# Tuning a nanobody against a molybdopterin-dependent oxidoreductase

The target, from a Chloroflexota bacterium: MKVQPERVLQTLPVFTTSAEVTEWTSLRVTGLVADSLLLDLDRLAKLPQDTLVEDFHCTHGWVVPELQWEGVHLKSILEMAGPLSNATYVSVTAGDYRMGFSLYDVYTTKILVALKLNGETLTPDHGYPCRLIASGKLCHYSVKWIETIEITDRPPEHTGTAIAASRAGQA

The starting nanobody: QVQLQESGGGLVQAGGSLRLSCKASGIILRRYTTTWYRQAPGKERELVALIFPGGFTATVDSVKGRFTISRDNVQNTVYLEMNNLKPEDTAVYYCNAELSYLNLEYWGQGTQVTVSS

Here is the predicted structure of the unmutated complex.
Amino acid sequence: MKVQPERVLQTLPVFTTSAEVTEWTSLRVTGLVADSLLLDLDRLAKLPQDTLVEDFHCTHGWVVPELQWEGVHLKSILEMAGPLSNATYVSVTAGDYRMGFSLYDVYTTKILVALKLNGETLTPDHGYPCRLIASGKLCHYSVKWIETIEITDRPPEHTGTAIAASRAGQA
Amino acid sequence: QVQLQESGGGLVQAGGSLRLSCKASGIILRRYTTTWYRQAPGKERELVALIFPGGFTATVDSVKGRFTISRDNVQNTVYLEMNNLKPEDTAVYYCNAELSYLNLEYWGQGTQVTVSS
């Protein structure tokens, strides 16, 4: 049986609003690191920027082709913080929404803390001030308005998967 | 004036062992993520193993349990211990040292590893 083709959308849909993102001042990096960090938007914008152009896929059967993201490699942020020898995972969190990656994945996959979409600063509905984009991952990995990056010694619970499914009304 | 010098490559029989060394001058490897890559003829360069400044290490699945990366901070050298070598491990092995947030990256010239059956 063949996999059905994904429905192509022209613009990235909005399932949540930015109403809950009123007090963001910095991205906090913490956990099993030598140096905890507080990275405000000015500091993030001054770090080396990279670009990812990729189709944005959702588990609900749609795709937005050729979205261009620009931002800071997650590996750069980890290098600044200096993960300790027992660190193995990264947890990325905004409120109750959490997704995670192994440190191996961070070095072998392009994962951006994105500041721009298609050449424009992110709108609040699309994740201003910053949003996670992981090459080859589905939409629920794309944590909007990231508050915390925590380095840990065990895999984090992926609360974002259930939340994303509930928001799409497809739990 | 930064140099990464690989050594320890050569010809070895399948099942044998080699230890690659990456000695640095002009930088202190403890401050860098150091990665061994390899490139076989006709293939893209692939990550093999890495070590972070804090000491976290990782290896790709194809060499897990056979290859071990380590760092000697006194000698400013990163090693790749390769055991139970297979013909598929034949490649040029490259040492890379990176601090991405400062846009710094250095490569060695590579060392050939050839595993005969």

The target site combines helical residues (Lys75, Ser76, Glu79, Met80, Leu103, Tyr104, Tyr107, Thr108), loop residues (Pro48, Pro83, Leu84, Ser85, Ala87) and Thr88 on a strand. The nanobody's CDR2 faces the area around Tyr107, while CDR3 meets Lys75 and Glu79.

Every structure and binding effect here is computed, not measured. Each round mutates the best design so far, called the reference. Numbering is sequential along each chain, with no antibody scheme.

## Round 1

Problem: Does F52K+L99Y help or hinder binding?

Solution: It is a large predicted hindrance, and the complex cannot be modelled reliably. In CDR2, Phe52 packs against the target's Pro83 and Tyr107, a nonpolar patch that probably suits charged lysine poorly. Leu99 in CDR3 only grazes the target's Glu79, and tyrosine's share of the loss is unknown.

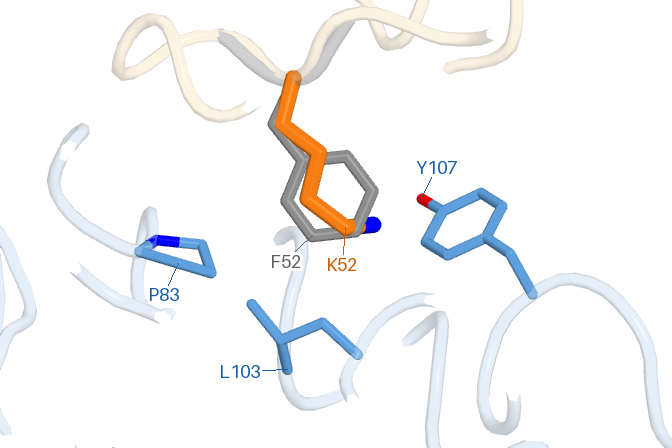
F52K laid onto the reference pose near Pro83, Leu103 and Tyr107, with the old side chain gray, the new orange and target residues blue. In every panel, a dashed line is a polar contact in that particular model; a bond that most other predictions lack is treated as absent in the text.

## Round 2

Problem: What does G55S+L99K do to binding?

Solution: Predicted binding is essentially unchanged. Ser55 in CDR2 brushes the target's Pro83 as well as Ser85, and Lys99 forms no salt bridge with Glu79. New hydrogen bonds from binder Thr33 to Glu79 and Ser100 to Ser76 bring no net benefit, so the reference stays.

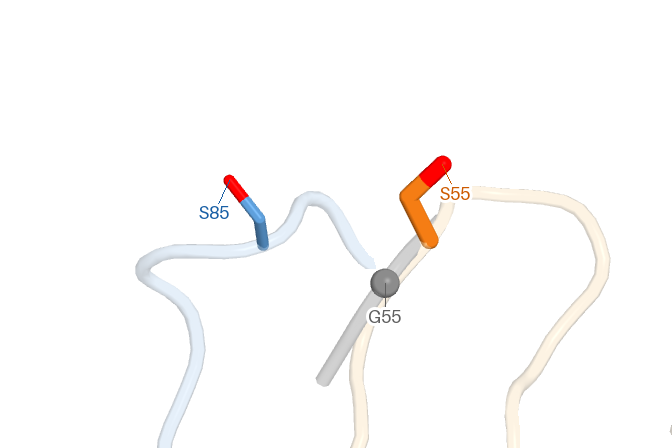
G55S beside the target's Ser85.

## Round 3

Problem: Is S100V+N103V good or bad news?

Solution: Bad news: predicted binding falls sharply, leaving no trustworthy pose. In the reference CDR3, Ser100 hydrogen-bonds to the target's Glu79 and Asn103 rests on Pro48. Valine has no hydroxyl to offer a charged surface, a plausible cost, though either mutation could be responsible.

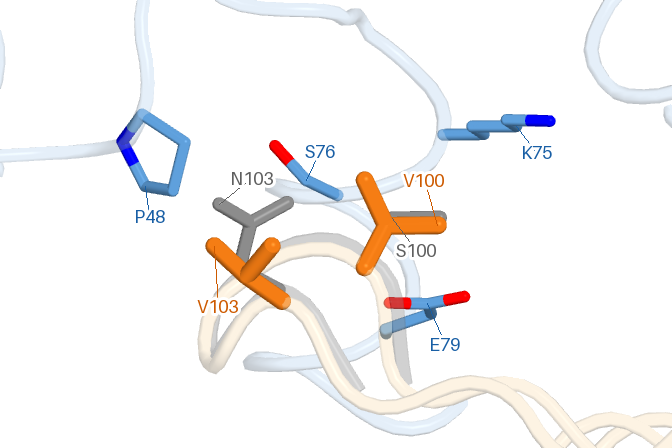
S100V+N103V with the target's Pro48, Lys75, Ser76 and Glu79.

## Round 4

Problem: How is G54E+F56L likely to affect the interaction?

Solution: It should hurt badly, and the binder's placement becomes uncertain. Gly54 in CDR2 makes a backbone hydrogen bond with the target's Ser85, while Phe56 covers Ala87, Thr88 and Leu103. Glutamate may disturb that close approach, and leucine may cover less than the ring.

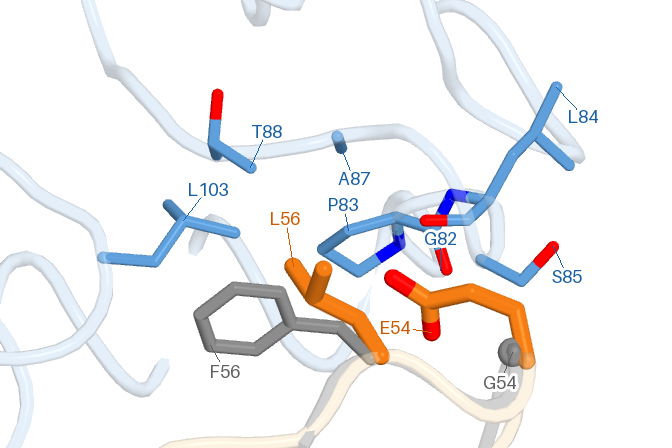
G54E+F56L laid onto the reference pose, near the target's Pro83, Ser85, Thr88 and Leu103.

## Round 5

Problem: What is the verdict on S100Q+Y101F?

Solution: A predicted hindrance, with no dependable pose. Tyr101 in CDR3 lies against the target's Leu47, Ser76, Glu79 and Met80. Phenylalanine keeps its ring but drops the hydroxyl, while glutamine may be too long for Ser100's place against the helix.

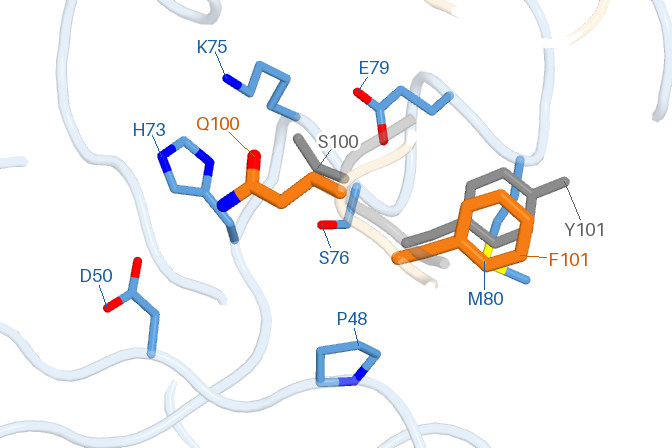
S100Q+Y101F near the target's Lys75, Ser76, Glu79 and Met80.

## Round 6

Problem: How does L99Y+Y101W change binding?

Solution: It greatly impairs predicted binding, and no convincing complex emerges. Both mutations add bulk where CDR3 meets the target's Glu79, so crowding is possible. L99Y has now appeared in two heavy losses, though never alone.

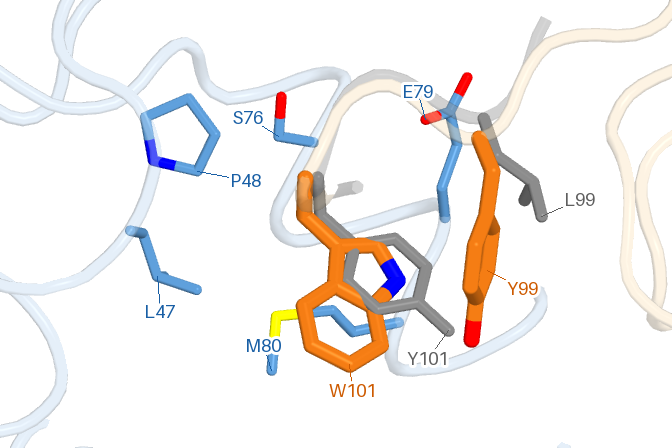
L99Y+Y101W near the target's Ser76, Glu79 and Met80.

## Round 7

Problem: Is F52I+E98D good or bad news?

Solution: Good news: predicted binding rises greatly, and this becomes the reference. Ile52 keeps the packing on the target's Pro83 and Tyr107. Asp98 in CDR3 keeps the salt bridge to Lys75 and still sits near the like-charged Glu79.

Around them, binder Phe56 trades Ala87 for Tyr104, Leu99 settles against Glu79, and Ser100 hydrogen-bonds to Ser76. Binder Thr33 and Val60 stop packing on Tyr107 and Tyr104, respectively. Shorter side chains with similar chemistry may let the loops seat better, but neither mutation can claim the credit alone.

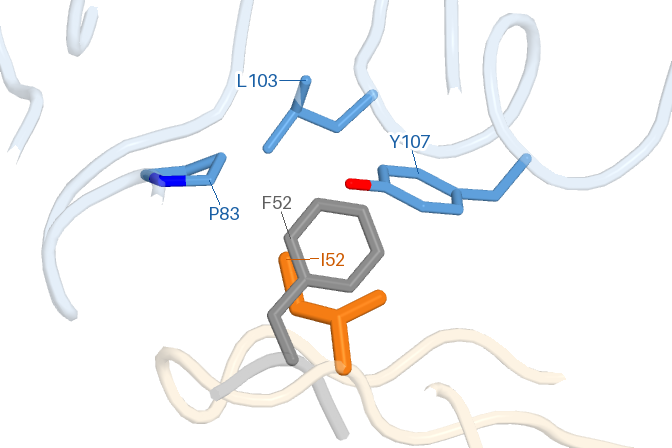
F52I with the target's Pro83, Leu103 and Tyr107.

## Round 8

Problem: How is G54N+F56A likely to affect the interaction?

Solution: It likely hurts. Asn54 gains a hydrogen bond to the backbone of the target's Leu84, but Ala56 gives up the ring's packing on Thr88, Leu103 and Tyr104. Binder Ile52 also slips off Pro83, and Ser100 loses a hydrogen bond to Glu79. The new bond apparently cannot cover these losses.

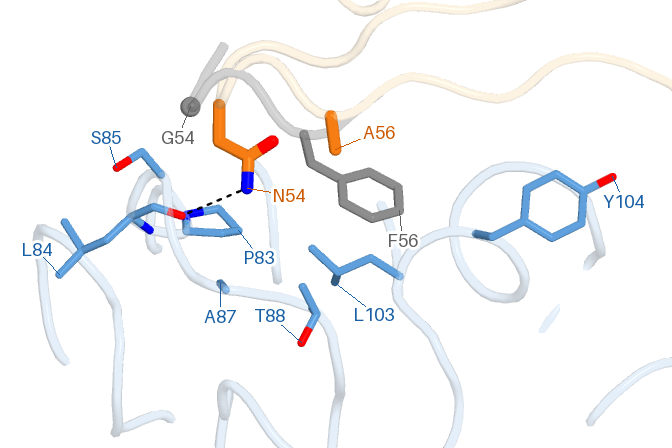
G54N+F56A near the target's Leu84, Thr88, Leu103 and Tyr104.

## Round 9

Problem: Does T33I+L50S help or hinder binding?

Solution: It is a major predicted hindrance, with the docking left unresolved. Leu50 in CDR2 packs on the target's Tyr107, and small, polar serine probably leaves that ring exposed. Thr33 in CDR1 only skims Glu79 and Tyr107, so isoleucine's part is unclear.

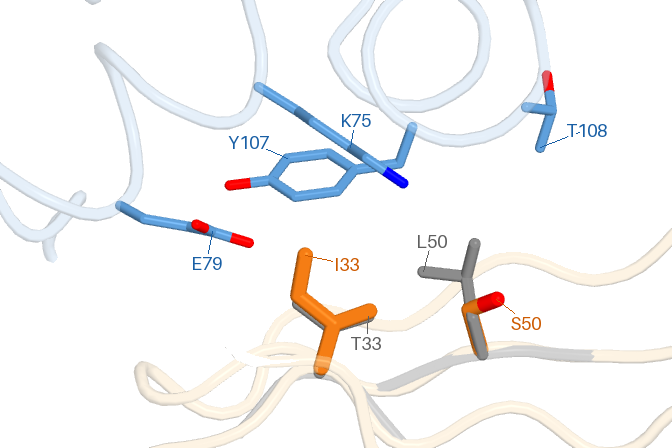
T33I+L50S laid onto the reference pose, near the target's Glu79 and Tyr107.

## Round 10

Problem: What does L50F+F56N do to binding?

Solution: It impairs predicted binding. Phe50 reaches the target's Tyr104 as well as Tyr107, and Asn56 hydrogen-bonds to the backbone of Leu84, Ser85 and Ala87. However, position 56 keeps Leu103 while losing Thr88 and Tyr104. As in round 8, polar bonds seem a poor trade for the ring.

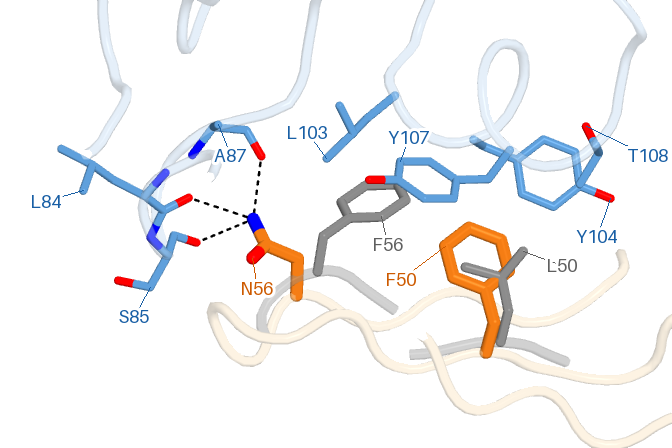
L50F+F56N near the target's Leu84, Ser85, Ala87, Tyr104 and Tyr107.

## Round 11

Problem: Is L99D+L102Y good or bad news?

Solution: Bad news: predicted binding suffers heavily. Asp99 replaces packing on the target's Glu79 with a nearby negative charge, which probably repels it. Tyr102 in CDR3 loses leucine's light touch on Pro48. Binder Tyr101 shifts its packing from Glu79 to the target's Leu47, and Asn103 leaves Pro48.

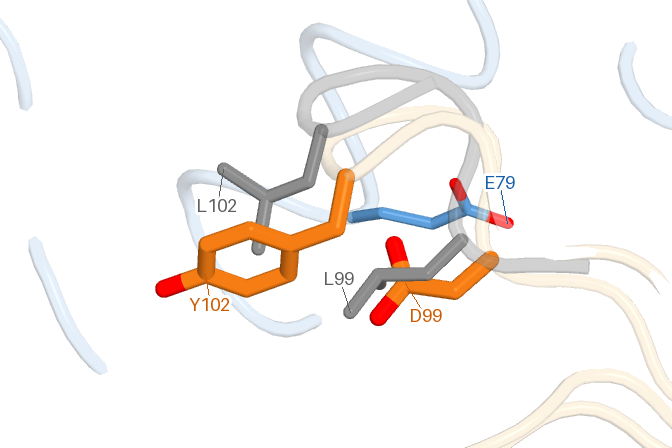
L99D+L102Y with the target's Glu79.

## Round 12

Problem: How is A58G+L99I likely to affect the interaction?

Solution: It should help, and this becomes the reference. Both positions actually touch less: Gly58 in CDR2 only grazes the target's Tyr104, and Ile99 only grazes Glu79.

Meanwhile, the binder's framework Leu47 now packs on Tyr104, perhaps using room freed by alanine's methyl group. Binder Ser100 swaps side-chain hydrogen bonds with Ser76 and Glu79 for one with Lys75. The gain may be indirect, and it belongs to the pair.

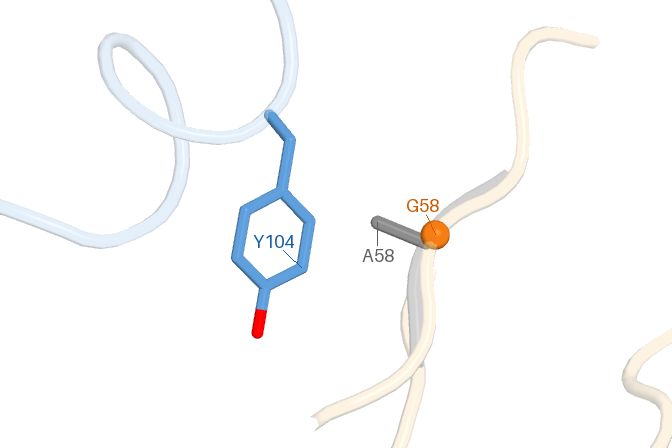
A58G beside the target's Tyr104.

## Round 13

Problem: What is the verdict on D98E+Y101R?

Solution: Neither help nor hindrance is predicted, so the reference stays. Glu98 keeps the salt bridge to the target's Lys75 and is no longer close to Glu79. Arg101 reproduces tyrosine's packing on Ser76, Glu79 and Met80, along with its backbone hydrogen bond to Glu79. An aromatic ring therefore seems dispensable at 101, at least in this pairing.

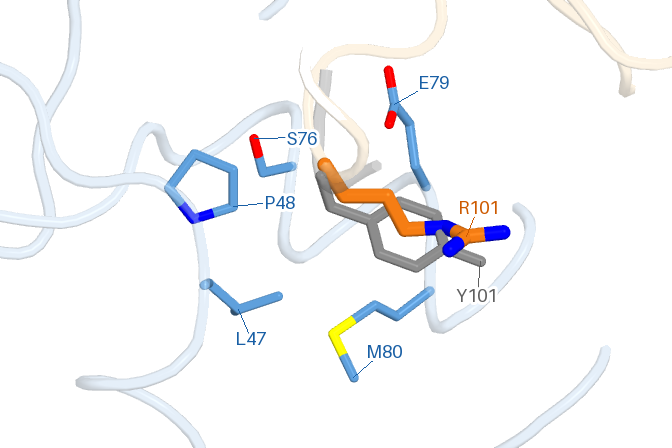
Y101R near the target's Ser76, Glu79 and Met80.

## Round 14

Problem: How does I52V+G58R change binding?

Solution: It severely impairs predicted binding, leaving no credible pose. Valine offers less surface to the target's Pro83 and Tyr107, while arginine puts a long, charged chain beside Tyr104. Underfilling, crowding or both could be at work.

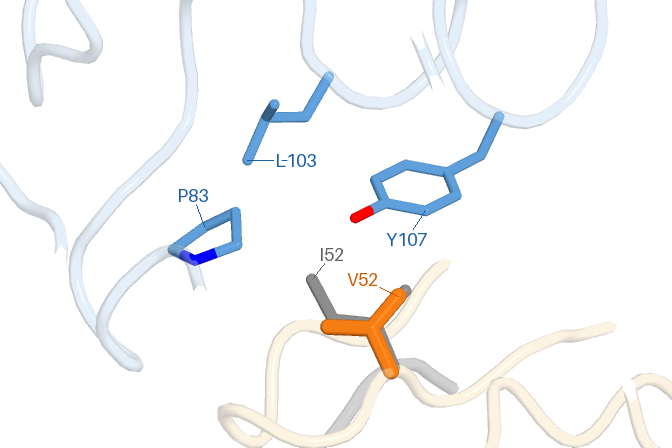
I52V with the target's Pro83, Leu103 and Tyr107.

## Round 15

Problem: Is G58Y+I99R good or bad news?

Solution: Bad news: predicted binding drops steeply. Tyr58 packs on the target's Tyr104, but binder Leu47 loses its hold there, suggesting that they compete for space. Arg99 makes no salt bridge with Glu79, and binder Ser100 switches its hydrogen bond from Lys75 to Ser76.

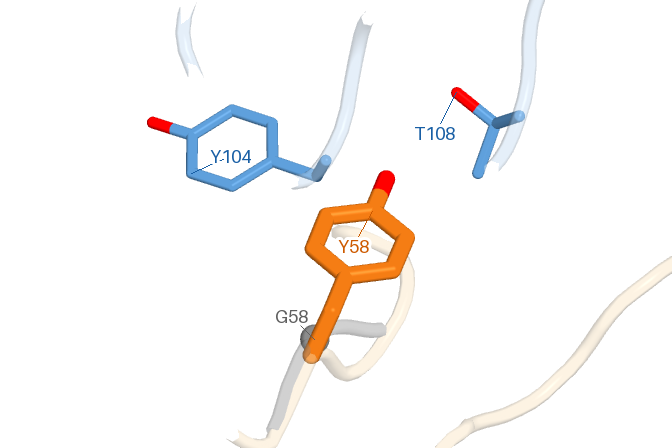
G58Y with the target's Tyr104 and Thr108.

## Round 16

Problem: How is I99D+Y101H likely to affect the interaction?

Solution: It likely hurts a great deal. His101 keeps tyrosine's contacts, but Asp99 again sits near the target's Glu79, making repulsion the likelier explanation. Binder Ser100 trades Lys75 for hydrogen bonds with Ser76 and Glu79, and Asn103 leaves Pro48.

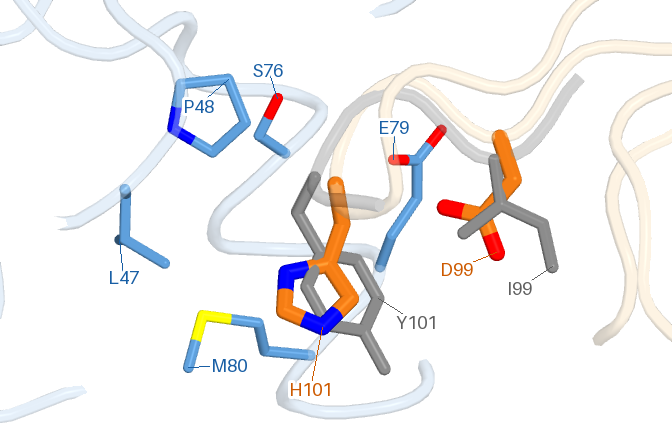
I99D+Y101H near the target's Ser76, Glu79 and Met80.

## What this target wants

The best design comes from round 12 and carries F52I+A58G+E98D+L99I. It has a confidently modelled interface and far better predicted binding than the start.

Its sequence: QVQLQESGGGLVQAGGSLRLSCKASGIILRRYTTTWYRQAPGKERELVALIIPGGFTGTVDSVKGRFTISRDNVQNTVYLEMNNLKPEDTAVYYCNADISYLNLEYWGQGTQVTVSS

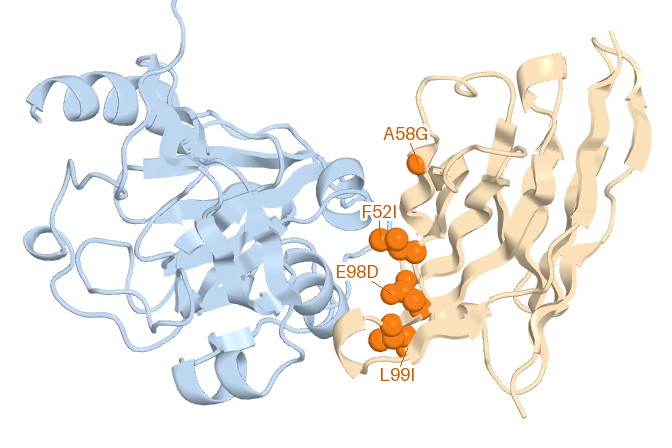
The final complex, with the target pale blue, the binder pale orange and side chains that differ from the start as orange spheres.

Mutations came in pairs, so preferences at single positions are inferences. On the CDR2 side, the predictions favor nonpolar packing: Leu50 on the target's Tyr107, Ile52 on Pro83 and Tyr107, and Phe56 on Thr88, Leu103 and Tyr104. A small residue at 58 appears to leave room for framework Leu47, which rests on Tyr104 and Thr108.

In CDR3, they favor an acid at 98 for the target's Lys75, and small, polar Ser100 bonding to Lys75 and, through its backbone, Glu79. Position 101 covers Ser76, Glu79 and Met80, with tyrosine or possibly arginine, while Asn103 rests on Pro48. Position 99 does best with isoleucine or leucine, and tolerates lysine.

The predictions argue against aspartate, tyrosine or arginine at 99, bulk at 58, lysine or valine at 52, and serine at 50. They also disfavor replacing Gly54, Phe56 or Ser100, even when a replacement adds hydrogen bonds.